Nanobody substitutions against a DUF1508 domain-containing protein

The site on this DUF1508 domain-containing protein posed a problem of mixed chemistry. Its strands and loops combined arginines and an aspartate, which are costly to bury without polar partners, with valine, leucine, proline and tyrosine, which offer surface for packing. A nanobody had to accommodate both. All structures and binding effects described here were predicted by computation, and none was measured in a laboratory.

Target sequence, possibly one domain of the protein: MSGWFELKQYGSGAFRFLLKSRDAQTMLQSDRYPCRDSAEAAIALFRTHCASANHYEKKIAPGGKSYFNLKAGKEVILVSHLYDSEPTRESAIEAIMQAGTSERVELLSV

Starting nanobody: QVQLVESGGGLVQPGRSLRLSCAASGYPLSYNSTAWYRQAPGKQRELVASIFKGGETEYADSVKGRFTISRDNGKNTVYLQMNSLKPEDTAVYYCNVGVGDYWGQGTQVTVSS

Residues were numbered sequentially along each chain, not by an antibody scheme. Each candidate was made from the working design, the best so far, and compared with it. All substitutions were in the binder.

Candidate 1. G98N gave a side chain to a CDR3 glycine whose backbone hydrogen-bonded to target R16. The predicted effect was strongly negative, and the starting nanobody remained the working design. The candidate had no reliable binding pose. Glycine's small size or flexibility may have helped the backbone approach the arginine.

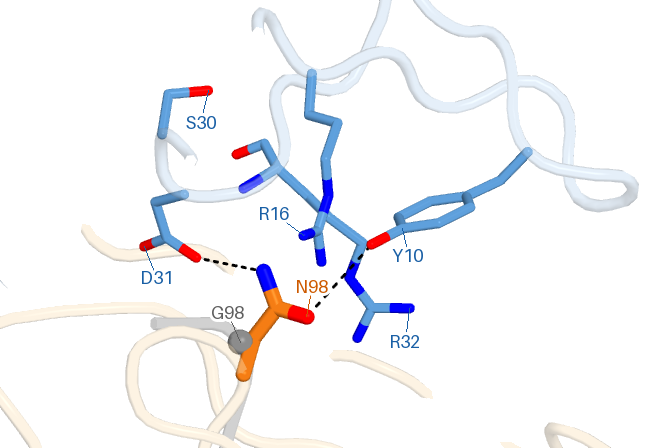
G98N near target Y10, R16, S30, D31 and R32, with the old residue in gray, the new side chain in orange and the target in blue. Only one of the repeated predictions is pictured each time, with dashes for its possible hydrogen bonds; only those that persist from model to model count as bonds in the text.

Candidate 2. S33A and V99D were made together. In CDR1, S33 had hydrogen-bonded to target D31 and R32, while V99 in CDR3 lay against target D31 and S80. This pair was far inferior by the score and was dropped. No dependable complex emerged. Losing the serine hydroxyl and placing an acid beside target D31 were both plausible causes.

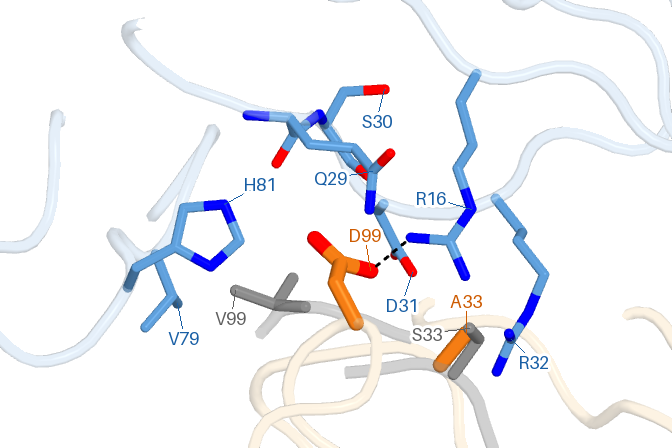
V99D and S33A with target R16, D31, R32 and neighboring residues.

Candidate 3. N32Y in CDR1 and V97D in CDR3 replaced residues that only grazed target D31 and R32, respectively. The predicted effect was negative, so neither was kept. Y32 rested on target D31 and V79 and hydrogen-bonded to the V79 backbone, while D97 formed a salt bridge with target R16. However, the pose shifted. Binder V2 left target L82, and hydrogen bonds from binder Y27 to target S80 and binder S33 to target R32 disappeared. These losses may have outweighed the gains.

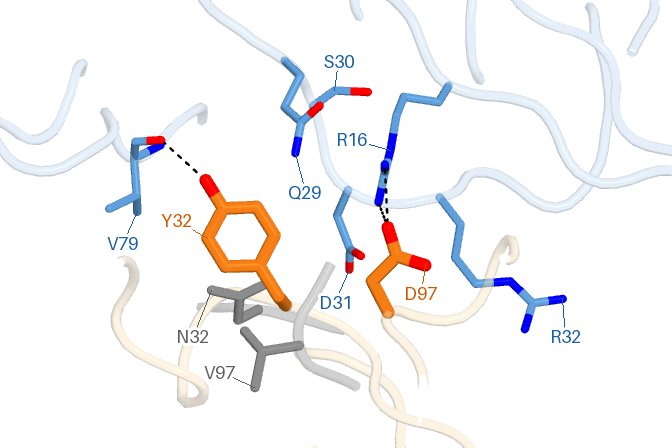
N32Y and V97D with target R16, D31, R32, V79 and nearby residues.

Candidate 4. Y31K changed a CDR1 tyrosine that covered target V76 and V79, and G100E changed a CDR3 glycine that brushed target H81. By the score, the candidate was much inferior and was discarded. Both new side chains made only marginal contact, and binder V99 and Y102 lost their packing against target S80 and L82. Lysine was probably a poor cover for two valines, although the glutamate could also have contributed.

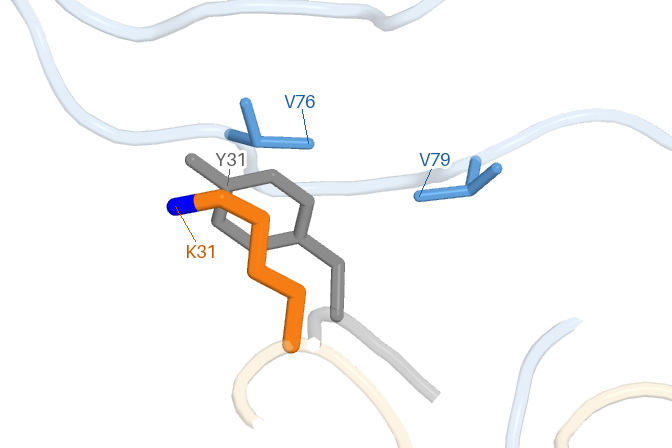
Y31K beside target V76 and V79.

Candidate 5. Y27I was paired with G98I. Y27 in CDR1 had lain against target V79 and L82 and hydrogen-bonded to the target S80 backbone; G98 had bonded to target R16. A large negative effect was predicted, and the working design stood. The binder could not be placed with confidence. Isoleucine lacked the tyrosine's reach and hydroxyl, and its branching may have restricted the backbone at 98.

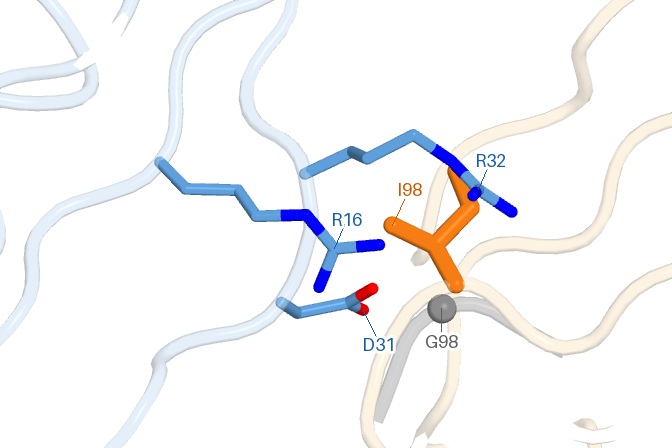
G98I laid onto the earlier design's pose, with target R16, D31 and R32.

Candidate 6. K53R altered a CDR2 lysine that hydrogen-bonded to the backbone of target V76, and V99D again replaced the valine against target D31 and S80. The result was far inferior by the score and was not retained. Its pose was uncertain. Since arginine preserved the positive charge and V99D had also featured in candidate 2, suspicion fell on the aspartate, though neither candidate isolated it.

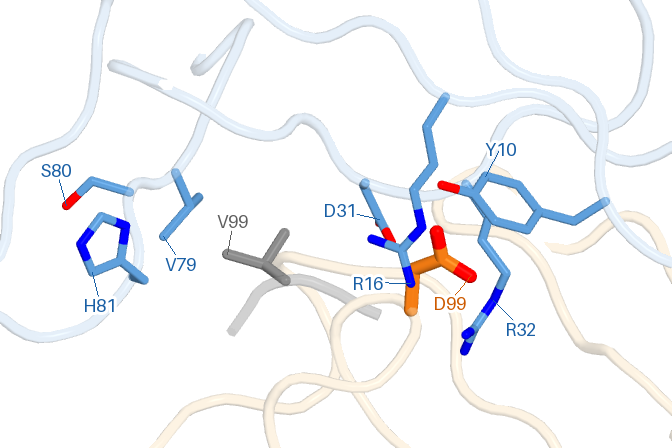
V99D superimposed on the earlier design's pose, with target residues including R16, D31, S80 and H81.

Candidate 7. V97F and G98N changed adjacent CDR3 residues, one lightly touching target R32 and the other bonded through its backbone to target R16. The predicted effect was heavily negative, and both were set aside. No trustworthy arrangement was found. G98N alone had given a similar result, so the phenylalanine evidently did not rescue it.

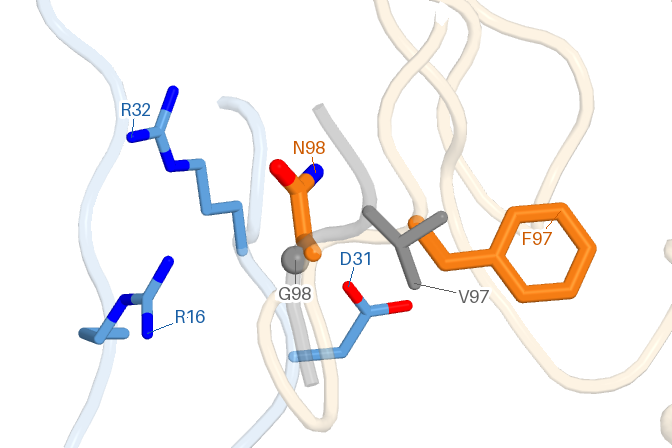
G98N and V97F with target R16, D31 and R32.

Candidate 8. F52A was combined with G100D. The F52 ring in CDR2 had contacted target A14, R32, Y33 and P34, whereas G100 scarcely reached target H81. The working design stayed, as the candidate was inferior by a wide margin in the score. It lacked a credible pose. Removing such a broad packing surface seemed the likelier cause, but the added acid could not be excluded.

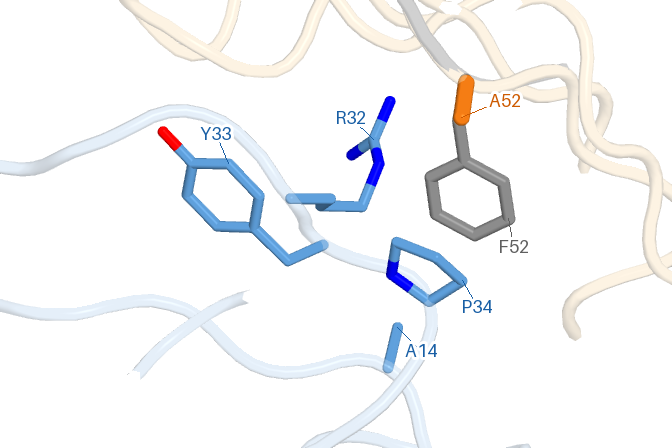
F52A overlaid on the earlier design's pose, with target A14, R32, Y33 and P34.

Candidate 9. Y27R and F52L replaced two aromatic residues, the first against target V79 and L82 and the second against the patch around target Y33 and P34. The predicted effect was sharply negative, and neither went forward. The complex was not reliably modelled. Arginine may have brought charge to a nonpolar surface, while leucine kept hydrophobicity without the flat ring.

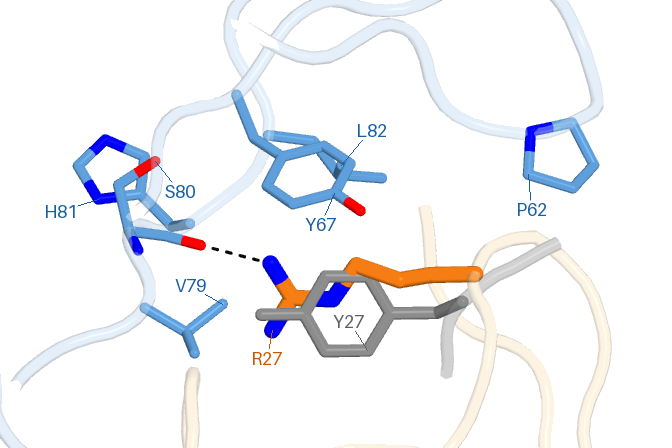
Y27R with target P62, Y67, V79, S80, H81 and L82.

Candidate 10. Y27H and F52G revisited the residues covering target V79 and L82 and target A14 and R32 to P34. This combination scored as far inferior and was rejected. No convincing pose resulted. Histidine offered a smaller, more polar ring and glycine no side chain, so packing may have suffered at both places.

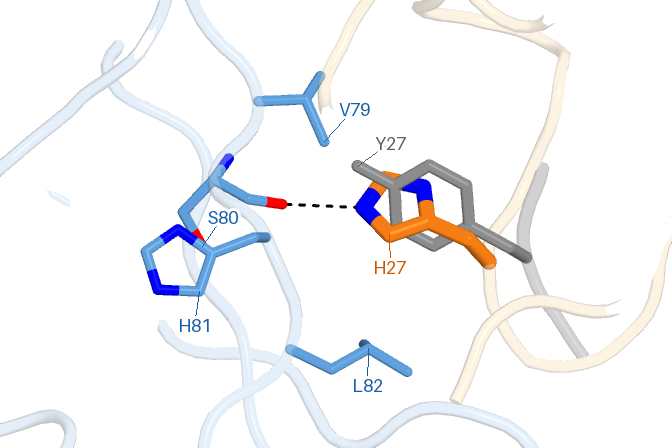
Y27H with target V79, S80, H81 and L82.

Candidate 11. E58Y changed a CDR2 glutamate in slight contact with target S12 and P34, and G98D changed the glycine bonded to target R16. The predicted effect was negative, leaving the working design unchanged. Y58 leaned on target S12 and D98 formed a salt bridge with target R16, but the three contacts lost in candidate 3 were lost again. Charge pairing may have made aspartate more tolerable at 98 than asparagine or isoleucine, while still disturbing the wider fit.

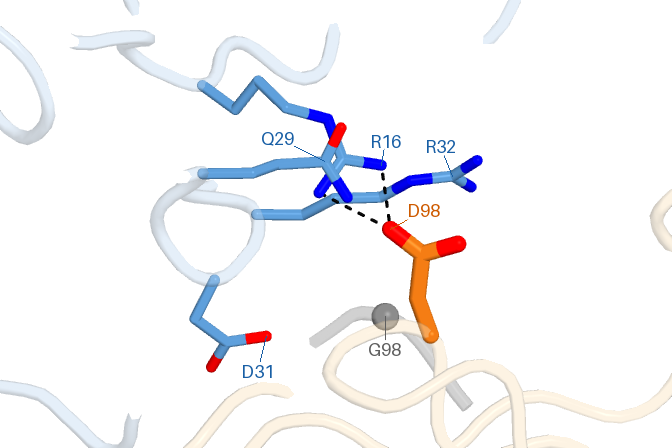
G98D with target R16, Q29, D31 and R32.

Candidate 12. E58Q neutralized the glutamate near target S12 and P34. Alongside it, Y102I replaced a CDR3 tyrosine that lay against target L82 and hydrogen-bonded to its backbone. The candidate was superior by the score and became the working design. Q58 hydrogen-bonded to the target P34 backbone, plausibly because an amide can donate a bond where a carboxylate cannot. I102 hardly reached target L82, but binder Y27 and P28 gained packing against target Y67, and binder L47 against target S12. Binder F52 lost target A14. Neither substitution could be credited alone.

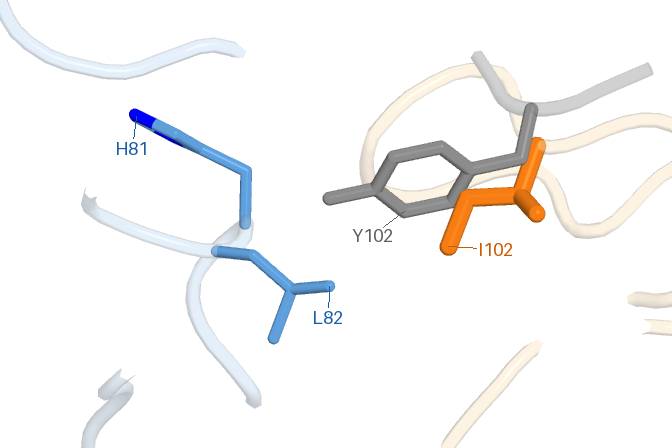
Y102I beside target H81 and L82.

Candidate 13. F52S replaced the ring against target R32, Y33 and P34, and I102Y restored tyrosine where isoleucine skimmed target L82. A strongly negative effect was predicted, so candidate 12 stayed in place. The binding mode was unresolved. Because Y102 had been compatible with the starting pose, losing the ring at 52 was the more likely explanation.

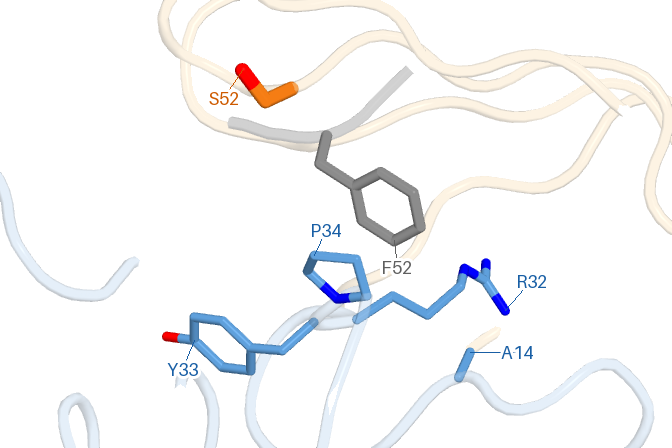
F52S with target A14, R32, Y33 and P34.

Candidate 14. A35Q lengthened a CDR1 residue that just reached target R32, and V99P replaced the valine against target D31, S80 and H81. The predicted effect was positive, and both were carried forward. Q35 lay along target R32. P99 kept the valine's partners, added target S30 and made a backbone hydrogen bond to target Q29. Binder Y37 hydrogen-bonded to target R32, binder D101 formed a salt bridge with target R16, and binder F52 regained target A14. Some CDR1 contacts were lost, including binder Y27 with target V79 and binder S33 with target R32. Proline may have steadied CDR3 while glutamine filled space by the arginine, but their contributions were not separated.

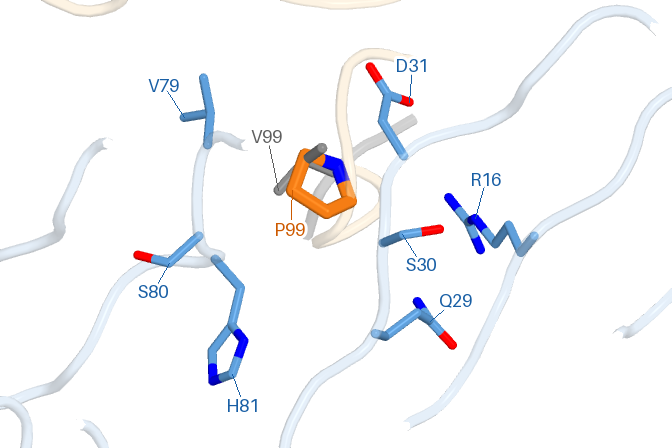
V99P with target R16, Q29 to D31 and V79 to H81.

Candidate 15. P99E replaced the proline that bonded to target Q29 and nestled against target S30, D31, S80 and H81. It was far inferior by the score, and proline was retained. E99 made backbone hydrogen bonds to target R16 and Q29, but its carboxylate sat close to target D31. Repulsion between the acids would also fit both V99D results, and loss of proline's rigidity may have added to the cost.

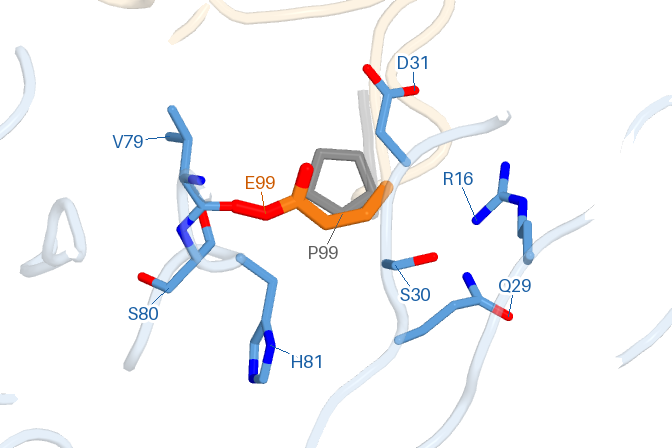
P99E with target R16, Q29, S30, D31, V79, S80 and H81.

Candidate 16. Q35Y replaced the glutamine along target R32, and F52Y added a hydroxyl to the ring against target A14, R32, Y33 and P34. The predicted effect was negative, and neither was adopted. Y35 still contacted target R32, and Y52 kept all its partners except target A14. CDR1 gained some packing, but binder Q58 lost its hydrogen bond to target P34. The added bulk may have nudged CDR2 out of position.

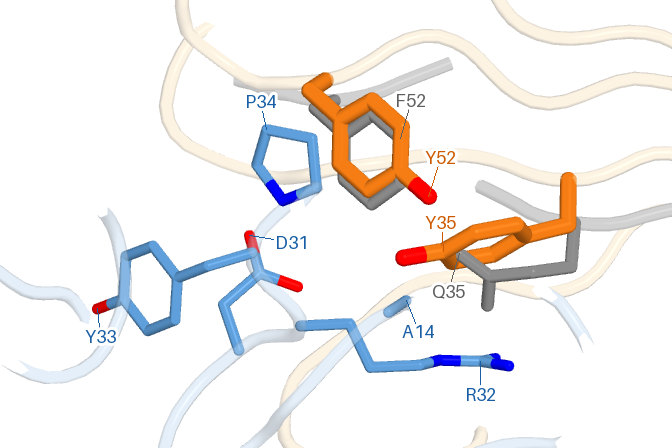
F52Y and Q35Y with target A14 and D31 to P34.

Candidate 17. G100S added a small polar side chain where glycine had made only passing contact with target H81. This proved superior by the score and became the working design. S100 touched target L82 and hydrogen-bonded to its backbone, as Y102 had once done. Binder Q1 and V2 also gained backbone hydrogen bonds with target P62. The gain belonged to this single substitution, probably because serine supplied a short, neutral donor that the acids tried here earlier could not.

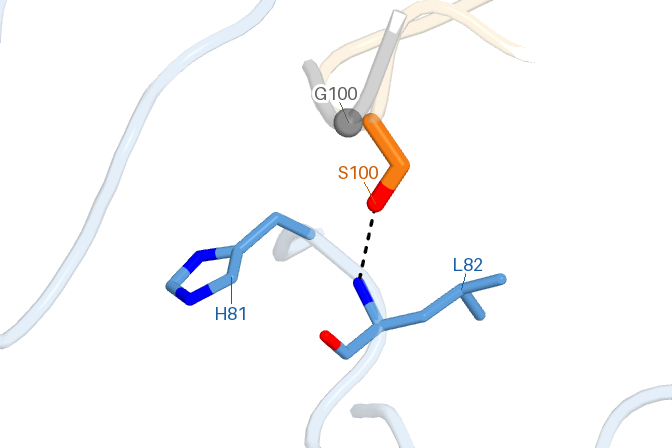
G100S beside target H81 and L82.

Candidate 18. S33D replaced the serine hydrogen-bonded to target D31, and F52H replaced the ring spanning target A14 and R32 to P34. The predicted effect was large and negative, so the working design was kept. No secure pose was obtained. Aspartate may have repelled target D31, and histidine may have been too small or polar for the patch.

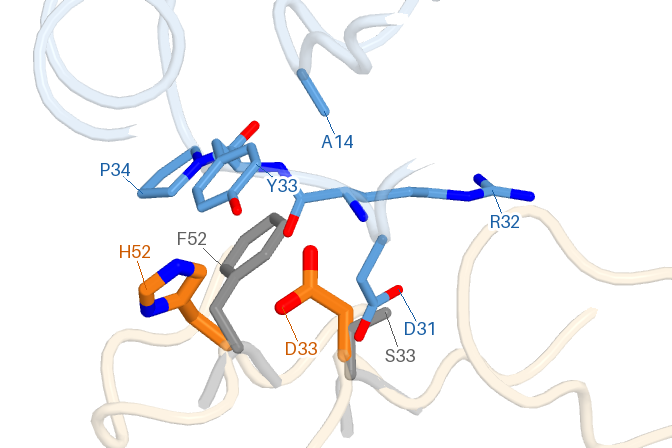
F52H and S33D placed on the earlier design's pose, with target A14 and D31 to P34.

Candidate 17 was the best design overall, carrying A35Q, E58Q, V99P, G100S and Y102I. It was far superior to the start by the score, and its interface was predicted with confidence.

Final nanobody: QVQLVESGGGLVQPGRSLRLSCAASGYPLSYNSTQWYRQAPGKQRELVASIFKGGETQYADSVKGRFTISRDNGKNTVYLQMNSLKPEDTAVYYCNVGPSDIWGQGTQVTVSS

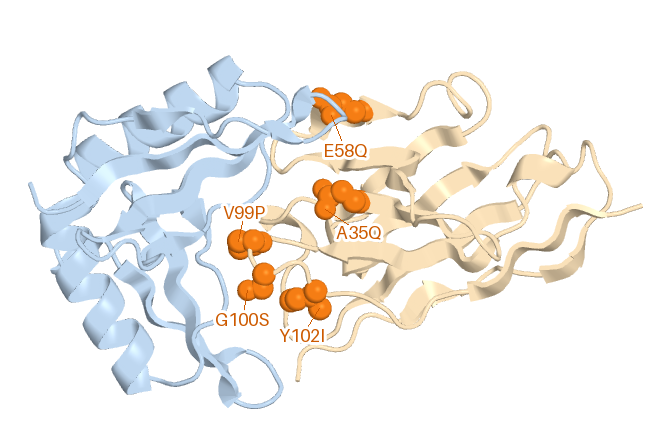
The final complex, with the target in pale blue, the binder in pale orange and side chains differing from the start as orange spheres.

The predictions favored aromatic cover at three binder positions: F52 over target A14, R32, Y33 and P34, Y31 over target V76 and V79, and Y27, which ended against target Y67. Every candidate that replaced one was inferior, although each also carried a second substitution.

Around target D31, the predictions favored neutral residues, with a serine hydroxyl at binder 33 and a compact proline at 99, next to glycine at 98. Target R32 was met by binder Q35 and Y37, and binder D101 paired with both target R16 and R32. Hydrogen bonds to the target backbone completed the interface, from binder K53 to V76, Q58 to P34, S100 to L82, and the first two binder residues to P62.

The predictions argued against acids at binder 33 or 99, side chains at 98 and removal of the ring at 52. New salt bridges to target R16 from binder 97 or 98 were not enough when established contacts were lost elsewhere.